# Designing a minibinder for an Acinetobacter VCBS repeat-containing protein

The target, a VCBS repeat-containing protein from an unclassified Acinetobacter (possibly one domain of it): MNQQGPSKAAEQLQQAVHSYTQDQATYLKAFDDLNGDGVDDAVVLLQGPDWCGSGGCTMLIFRGLDQQEFQLVNKVTVAGPQIYVLSATSQGWKNLAVYSKGNGTVVLKFNGQAYPSNPSLLPKETAKFAPESFKLLIGQD

The starting minibinder: QDAFDRYVRALFAEAFARLERGEDVEALDAELNRLIDAGSPKKRRKFQRDLQDFDYLSGEVARRQ

Folding the sequences together gives this model.
């Protein structure tokens, strides 16, 4: 079986995630150009008992840099299992939507420095998104 | 366990107590996040479940108002 290893982006993301966790936790990942600069960014949902609690798991957002390096933007607690990207933007970054246990789906808007860190404090999104205005990044629906 | 661990656990205990009393927890939550993120990756991993549980409970309390 002749199989190429992970893409350079996946390898570089693994290094960035490992730098943060320093463990062998598995994670889910998705790439998207969140800030519109033509370079894919990444969203990570950490898995396992160290990174998941009562309401969800730790989500990490990485900005993609030249040469497929990744820089941590911020972490979001109590996220998942579904994460979507929306076509609407805030401060130059696409909005994200995450499931918030006990609350519903909430919208995370970039404020110029970070996405909101605790989705459970955000209002439930009650409007339906048009099919063309969102995409599932992580999870199943 | 070392002095960092004792301090972080004491802050969590106070933060949970404030939540039970209906008091504002924003400053303690910010301090906990800052300390845990500034810590070594081992310390980040050690306290993630506590942070997750606190953040989840804070949302539940906020919605009961």
């Amino acid at each position: 079986m002749n199989q190429q290893g992970p893409s350079k982006a996946a390898e570089q993301l693994q290094q960035a995630v490992h730098s943060y966790t320093q463990d062998q936790a598995t994670y889910l990942k998705a790439f998207d150009d969140l800030n519109g600069d033509g370079v894919d960014d990444a969203v990570v949902l950490l898995q396992g008992p160290d990174w998941c609690g009562s309401g969800g798991c730790t989500m990490l957002i990485f900005r993609g840099l030249d040469q497929q390096e990744f820089q941590l933007v911020n972490k979001v607690t109590v996220a998942g299992p579904q994460i979507y990207v929306l076509s609407a933007t805030s401060q130059g970054w696409k909005n994200l939507a995450v499931y918030s246990k006990g609350n519903g789906t909430v919208v995370l808007k970039f404020n110029g420095q970070a996405y909101p860190s605790n989705p459970s404090l955000l209002p439930k999104e009650t409007a339906k998104f048009a099919p063309e205005s969102f995409k599932l990044l992580i999870g199943q629906d | 366990q070392d002095a960092f661990d004792r301090y972080v656990r004491a802050l969590f205990a106070e933060a949970f107590a404030r939540l039970e009393r209906g008091e504002d927890v924003e400053a303690l939550d910010a301090e906990l996040n800052r300390l845990i993120d500034a810590g070594s990756p081992k310390k980040r991993r050690k306290f993630q479940r506590d942070l997750q549980d606190f953040d989840y409970l804070s949302g539940e309390v906020a919605r009961r108002q």

All structures and outcomes here are computed predictions, and none has been checked by experiment.

## The ends of the binder's helix 3 and neighboring helix 2

Round 1 tries P41->D/R49->Y, early in helix 3, and the design is predicted to bind worse. The binder's D41 meets target Q22 as the proline did. Y49, however, trades the arginine's hydrogen bond to the backbone of target P49 for a contact with target G53. Losing that polar link may be the cost.

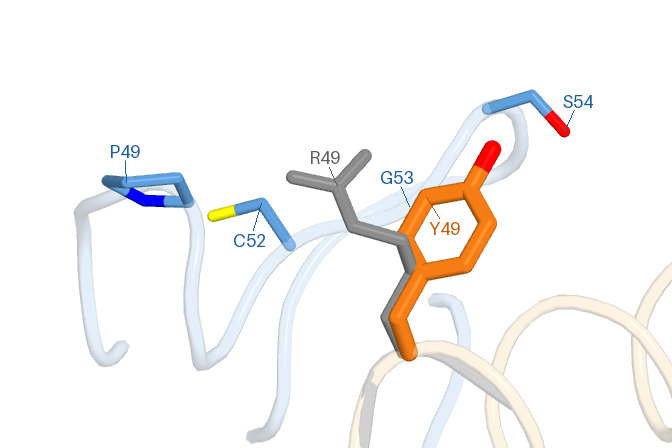
R49->Y near target P49, C52, G53 and S54, with the old side chain gray, the new one orange and target residues blue. In every panel, a dashed line is a polar contact in that particular model; the discussion ignores those that don't recur across predictions.

In round 2, D37->F/R63->S is expected to reduce affinity sharply. On helix 2, F37 reaches target Y20 and W51 but gives up the salt bridge to target K75. At the far end of helix 3, S63 is too short to replace the arginine, which lay against target N103 and hydrogen-bonded to the backbone of target S120. Either loss could be responsible.

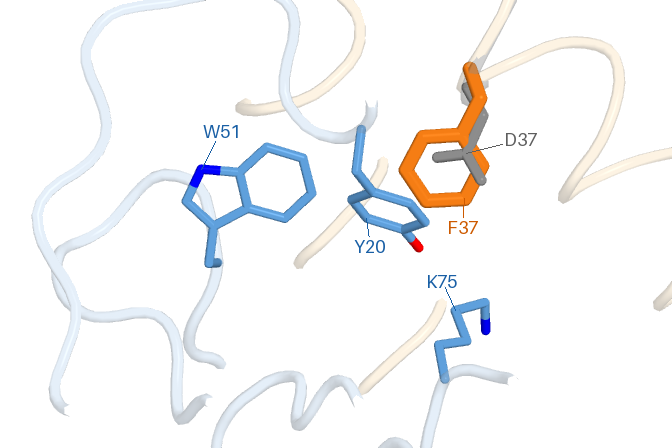
D37->F beside target Y20, W51 and K75, with the old binder superimposed on the new pose.

Round 3, N33->E/R63->I, is expected to give a much weaker binder. E33 improves on the asparagine's faint contact with target K75 and hydrogen-bonds to target S117, while I63 only grazes target G102 and N103. Since position 33 gains contacts, suspicion falls on the missing arginine.

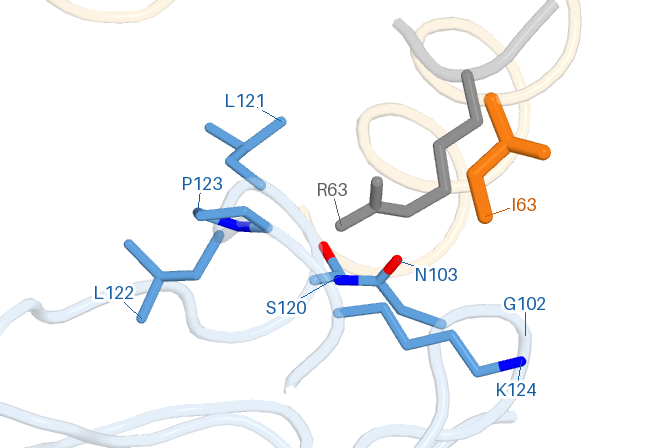
R63->I with target G102, N103, S120 and L121.

## The face of helix 3 against the target's loops

With D55->N/A62->V in round 4, predicted binding is essentially unchanged. The binder's N55 keeps the aspartate's hydrogen bonds and adds contact with target V78, so the charge here seems dispensable. V62, like the alanine, only brushes target L121.

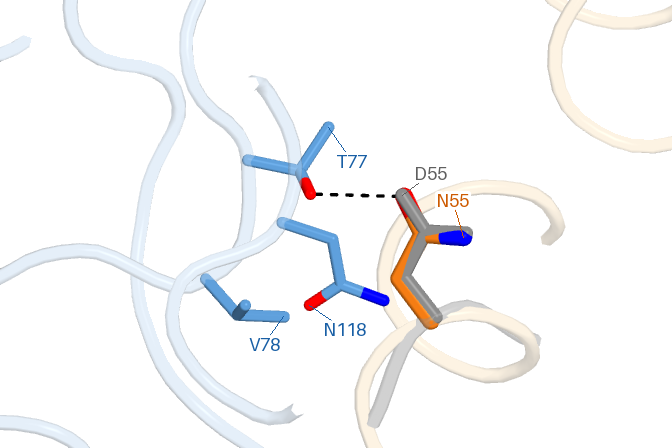
D55->N with target T77, V78 and N118.

Round 5 brings Q52->F/S58->Y, which is predicted to diminish binding. The binder's F52 spreads across target W51, C52, G53 and C57, but cannot make the glutamine's hydrogen bonds to target T58 and the V78 backbone. Y58 likewise exchanges a hydrogen bond to target N118 for contact with target L121. Extra surface apparently does not repay the lost polar pairing.

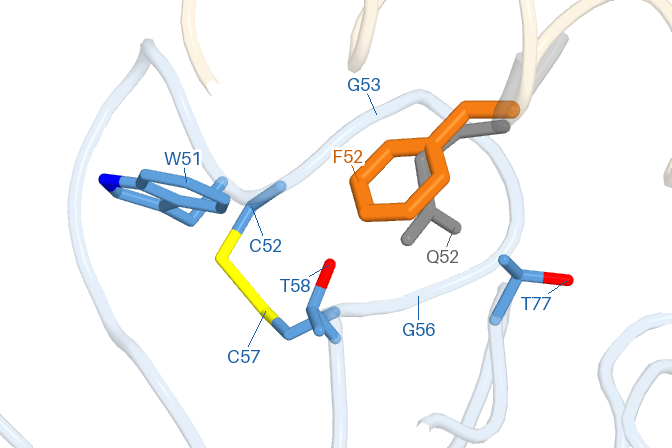
Q52->F among target W51, C52, G53, C57, T58 and T77.

For round 6, D55->Q/R63->M is predicted to bind far worse than the incumbent, which is still the starting design. Q55 retains most of the aspartate's contacts, though binder positions 55 and 58 each lose a hydrogen bond to target N118. M63 reaches target G102 and N103 but has no side-chain donor for the S120 backbone, suggesting that length alone cannot replace arginine.

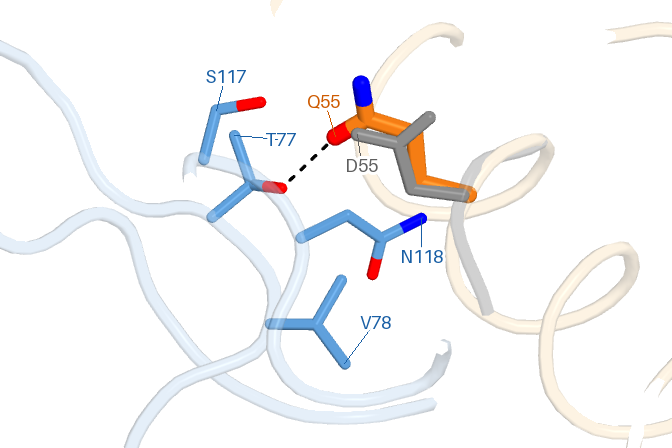
D55->Q with target T77, V78, S117 and N118.

P41->T/R49->I, in round 7, is expected to be a weaker binder. T41 drops the contact with target Q22, and I49 rests against target C52 and G53 without bonding to the P49 backbone. The salt bridge from binder D37 to target K75 also goes. As in round 1, the two replaced residues seem worth keeping, though their effects cannot be separated.

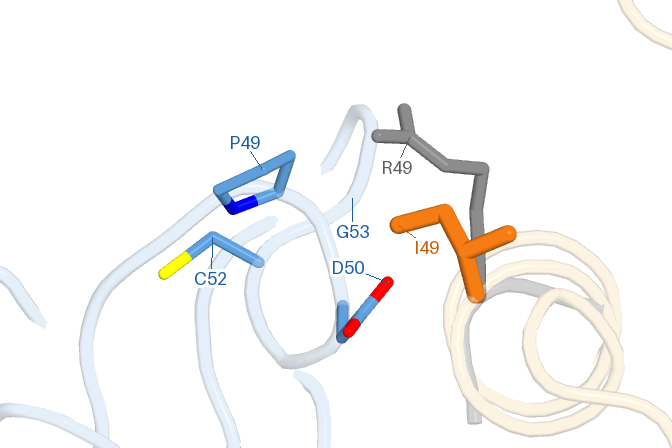
R49->I with target P49, D50, C52 and G53.

Round 8 tests L57->S/S58->L and leaves expected affinity about where it was. Binder position 57 makes no lasting contact either way. L58 swaps the serine's hydrogen bond to target N118 for a nonpolar contact with target L121, perhaps an even trade.

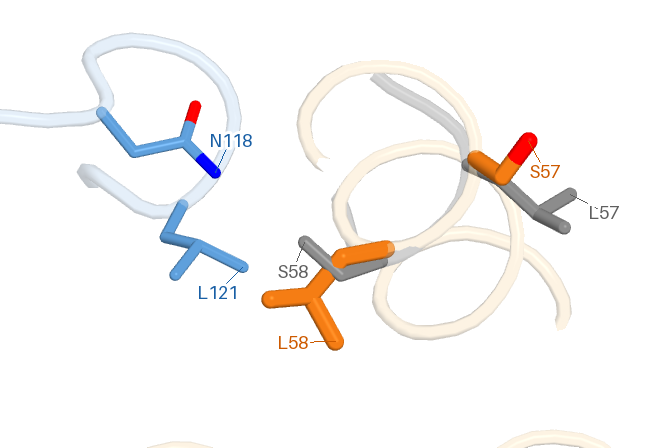
S58->L/L57->S with target N118 and L121.

In round 9, R44->M/Q48->T is predicted to bind worse. The binder's R44 lay against target Y20 and hydrogen-bonded to its backbone, and methionine does neither. T48 still meets target W51 but no longer bonds to target T58. That bond also disappears in rounds 4 and 8 without a predicted penalty, so the arginine is the likelier loss.

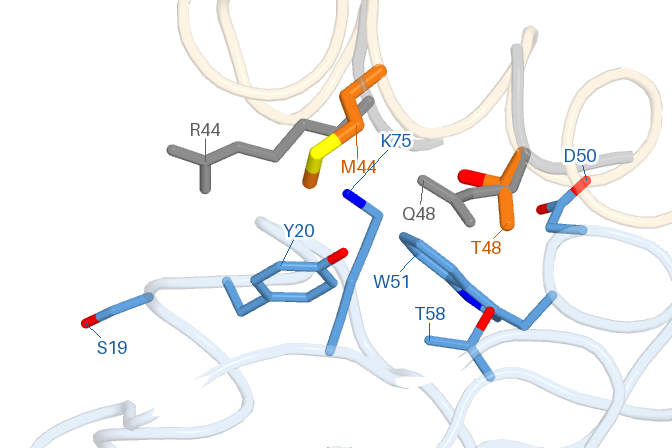
Q48->T/R44->M with target Y20, W51, T58 and K75.

Round 10, A27->E/G59->A, is predicted to diminish binding severely. Position 27 on helix 2 stays out of the interface. On helix 3, the new methyl group of A59 presses against target S120, and binder R63 loses its hold on target N103 and S120. Glycine probably lets the helix approach closely enough for the arginine to engage.

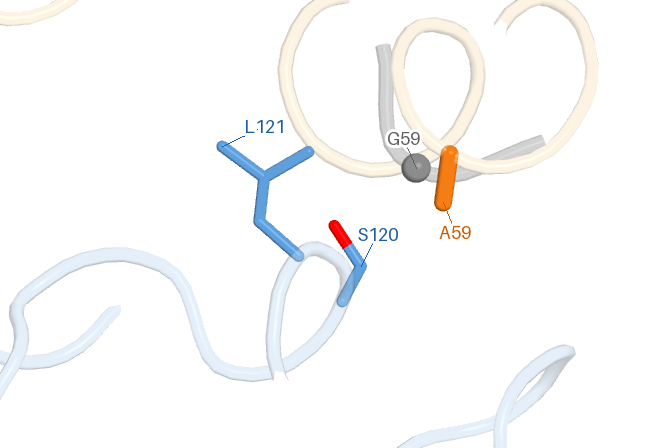
G59->A next to target S120 and L121.

Q52->N/A62->Y, in round 11, is expected to enhance affinity, and it becomes the incumbent. The shorter N52 gives up contact with target C57 but keeps the hydrogen bonds to target T58 and the V78 backbone. Y62 settles against target L121, which alanine hardly reached, and binder Q48 gains a hydrogen bond to target K75. Either substitution could be behind the closer fit.

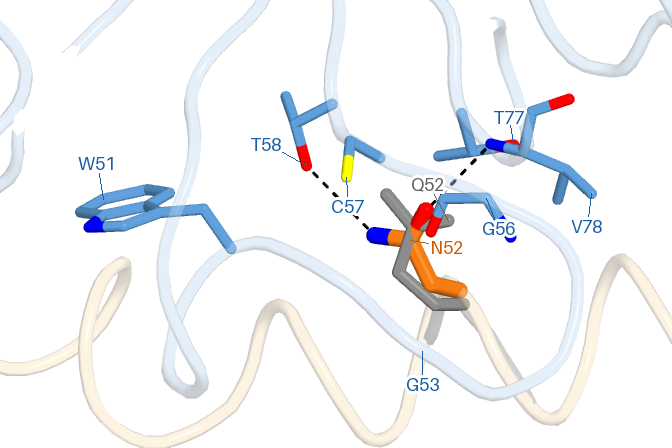
Q52->N with target W51, C57, T58, T77 and V78.

## Around target K75, Y20 and W51

Round 12 adds D37->V/R63->T to the new incumbent, and the result is expected to be a far weaker binder. The substitutions remove the salt bridge to target K75 and the arginine's hydrogen bonds to the backbones of target G102 and S120. The complex is too uncertain to show what the new side chains do.

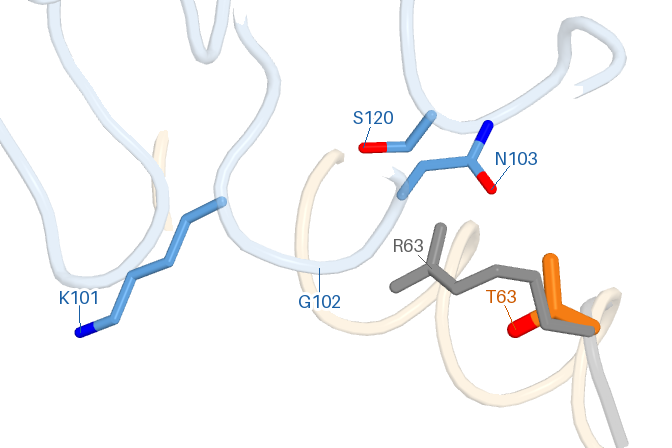
R63->T with target K101, G102, N103 and S120.

In round 13, D37->Y/Q48->L is predicted to bind much worse. Again the binder cannot be placed reliably. In the incumbent, D37 pairs with the charge of target K75 while Q48 hydrogen-bonds to it, so removing both may leave that lysine without good partners.

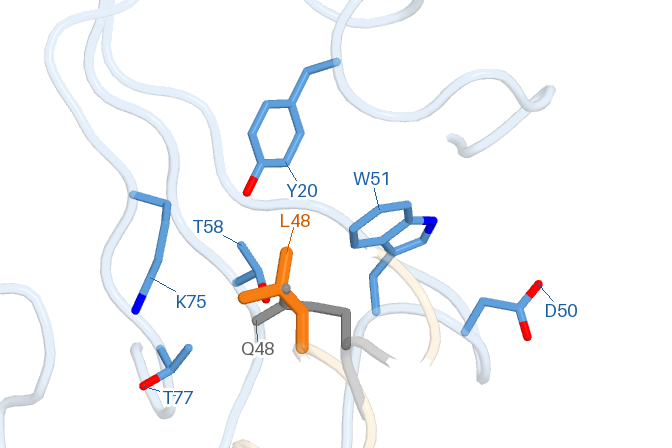
Q48->L with target Y20, W51, T58, K75 and T77.

Round 14's R44->S/L51->F is expected to reduce affinity. The binder's F51 extends the leucine's contact with target T77 to K75, but S44 loses the arginine's contacts with target Y20 and W51. Binder Q48 also lies less snugly against target T58 and K75. The lost arginine and crowding by the new ring are both plausible causes.

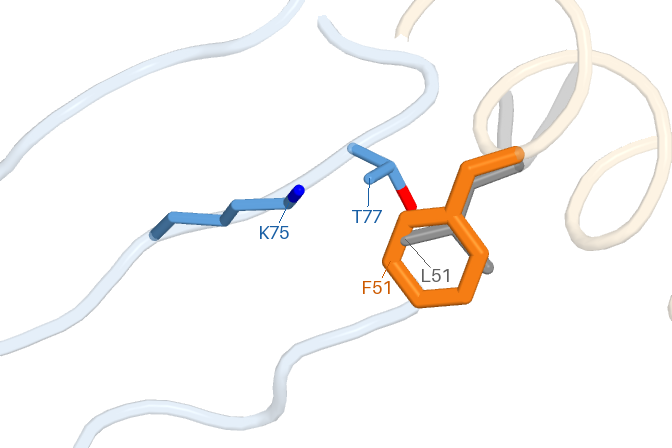
L51->F beside target K75 and T77.

With R44->Y/R45->Y, round 15 is predicted to diminish binding. Y44 still touches target Y20 but lacks the hydrogen bond to its backbone. Y45 turns a salt bridge with target D50 into a hydrogen bond, and leaves target D23 and W51 for Q24. This acidic patch probably suits a flexible, positive side chain better than a neutral ring.

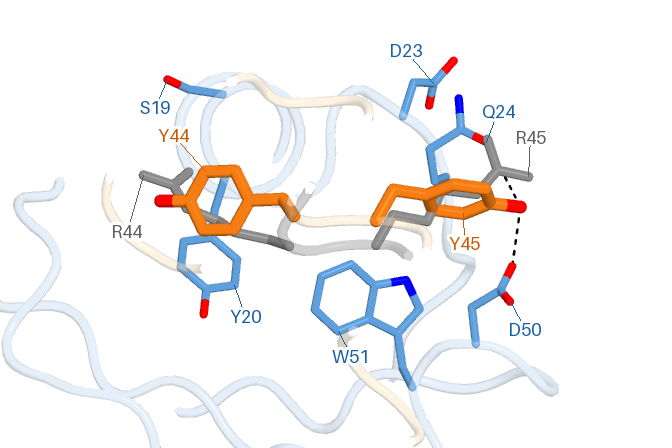
R45->Y/R44->Y with target Y20, D23, Q24, D50 and W51.

## Along target T77, N118 and the glycine-rich loop

Round 16, D55->P/Y62->Q, is predicted to bind about as well as the incumbent. P55 sheds the aspartate's hydrogen bonds and sits against target S120, while Q62 leaves target L121. Binder V25 and D29 pick up target L121 and N118, respectively, which may compensate. Proline usually strains a helix, so this tie deserves caution.

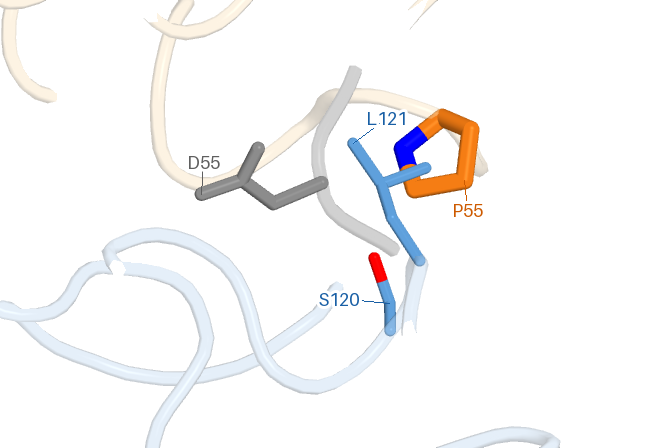
D55->P near target S120 and L121, with the old binder superimposed on the new pose.

In round 17, N33->D/D55->F is predicted to boost binding, and both substitutions are carried forward. On helix 2, D33 forms a salt bridge with target K75, which the asparagine only skimmed. F55 loses the hydrogen bonds to target T77 and N118 but covers both residues and V78, and its backbone still bonds to target S120. Charge pairing and nonpolar burial could each contribute.

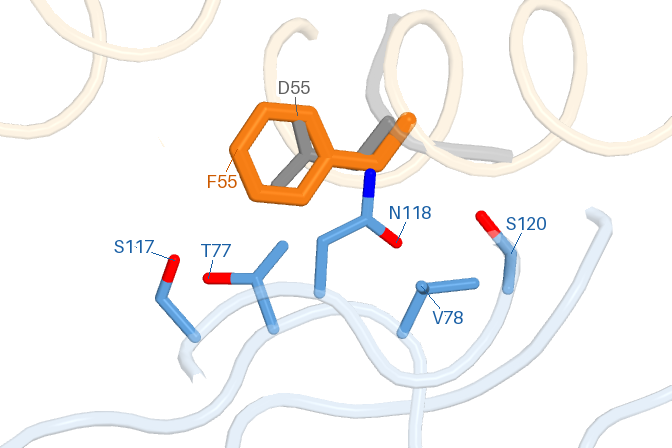
D55->F with target T77, V78, S117, N118 and S120.

Round 18 tries R45->Y/Q48->Y, which is expected to be a much weaker binder. Y45 loses the arginine's hydrogen bonds to the backbones of target T21 and Q22. Y48 bonds to target Y20 and K75, but not to T58 and T77 as the glutamine did. Binder N52 and F55 also lose contacts, hinting that the added bulk unsettles the helix.

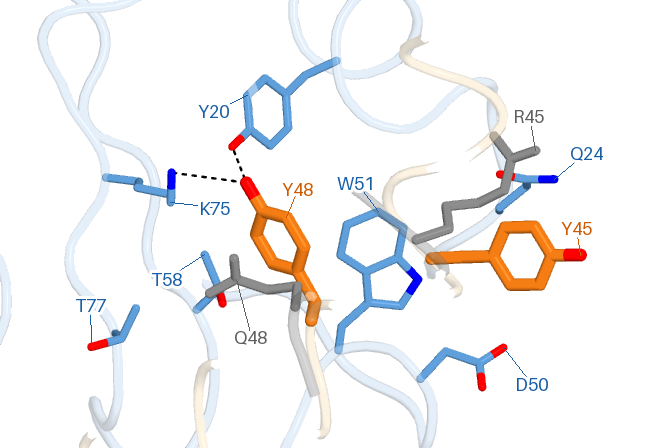
Q48->Y/R45->Y with target Y20, Q24, D50, W51, T58, K75 and T77.

N52->D/S58->Q, in round 19, is predicted to bind better and takes over as the incumbent. The binder's D52 gives up bonds to target W51 and T58, keeps the one to the V78 backbone, and gains others to the backbone of target S54, G55 and G56. A loop's NH groups can make a good nest for a carboxylate. Q58 both hydrogen-bonds to target N118 and touches L121, where serine had only faint contacts. These gains seem to outweigh the lost salt bridge between binder D37 and target K75.

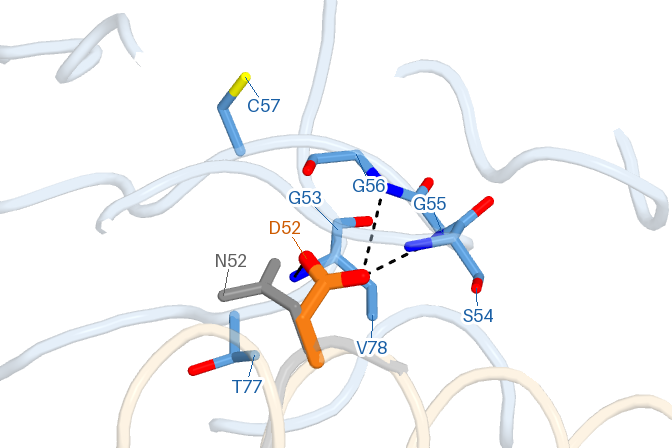
N52->D with target G53, S54, G55, G56, T77 and V78.

## What the target asks of a binder

The best design overall comes from round 19: QDAFDRYVRALFAEAFARLERGEDVEALDAELDRLIDAGSPKKRRKFQRDLDDFFYLQGEVYRRQ

It carries N33->D/Q52->D/D55->F/S58->Q/A62->Y relative to the start. It is predicted to bind far better, with a confidently modelled interface.

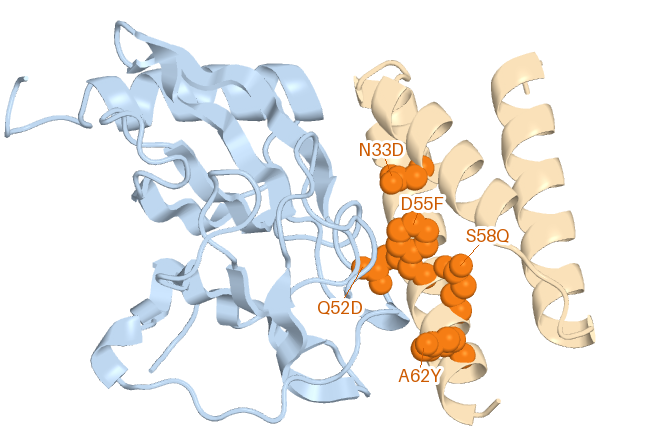
The final complex, with the target pale blue, the binder pale orange and side chains that differ from the start shown as orange spheres.

Substitutions came in pairs, so preferences at single positions are inferences. The predictions favor a binder whose helix 3 is held by polar contacts at both ends. At one end, binder R44, R45 and R49 donate hydrogen bonds to the target backbone at Y20, T21, Q22 and P49, with binder P41 alongside. At the other, binder R63 reaches the backbone of target G102 and S120, probably helped by the space that binder G59 leaves.

In between, the predictions favor glutamine at binder position 48, bonding to target T58, K75 and T77, and a short polar residue at 52, best of all aspartate facing the glycine-rich loop. On helix 2, they favor aspartates at 33 and 37 near target K75. The binder's unvaried D53 and Y56 also meet the loop, around target S54.

Binder positions 55, 58 and 62 look more tolerant. The favored combination is phenylalanine over target T77 and V78, glutamine toward target N118, and tyrosine against target L121.

The predictions argue against replacing the interface arginines, above all R63, enlarging G59, or putting hydrophobic or aromatic side chains at binder positions 37, 48 or 52. On this target, added bulk is seldom predicted to make up for a lost polar anchor.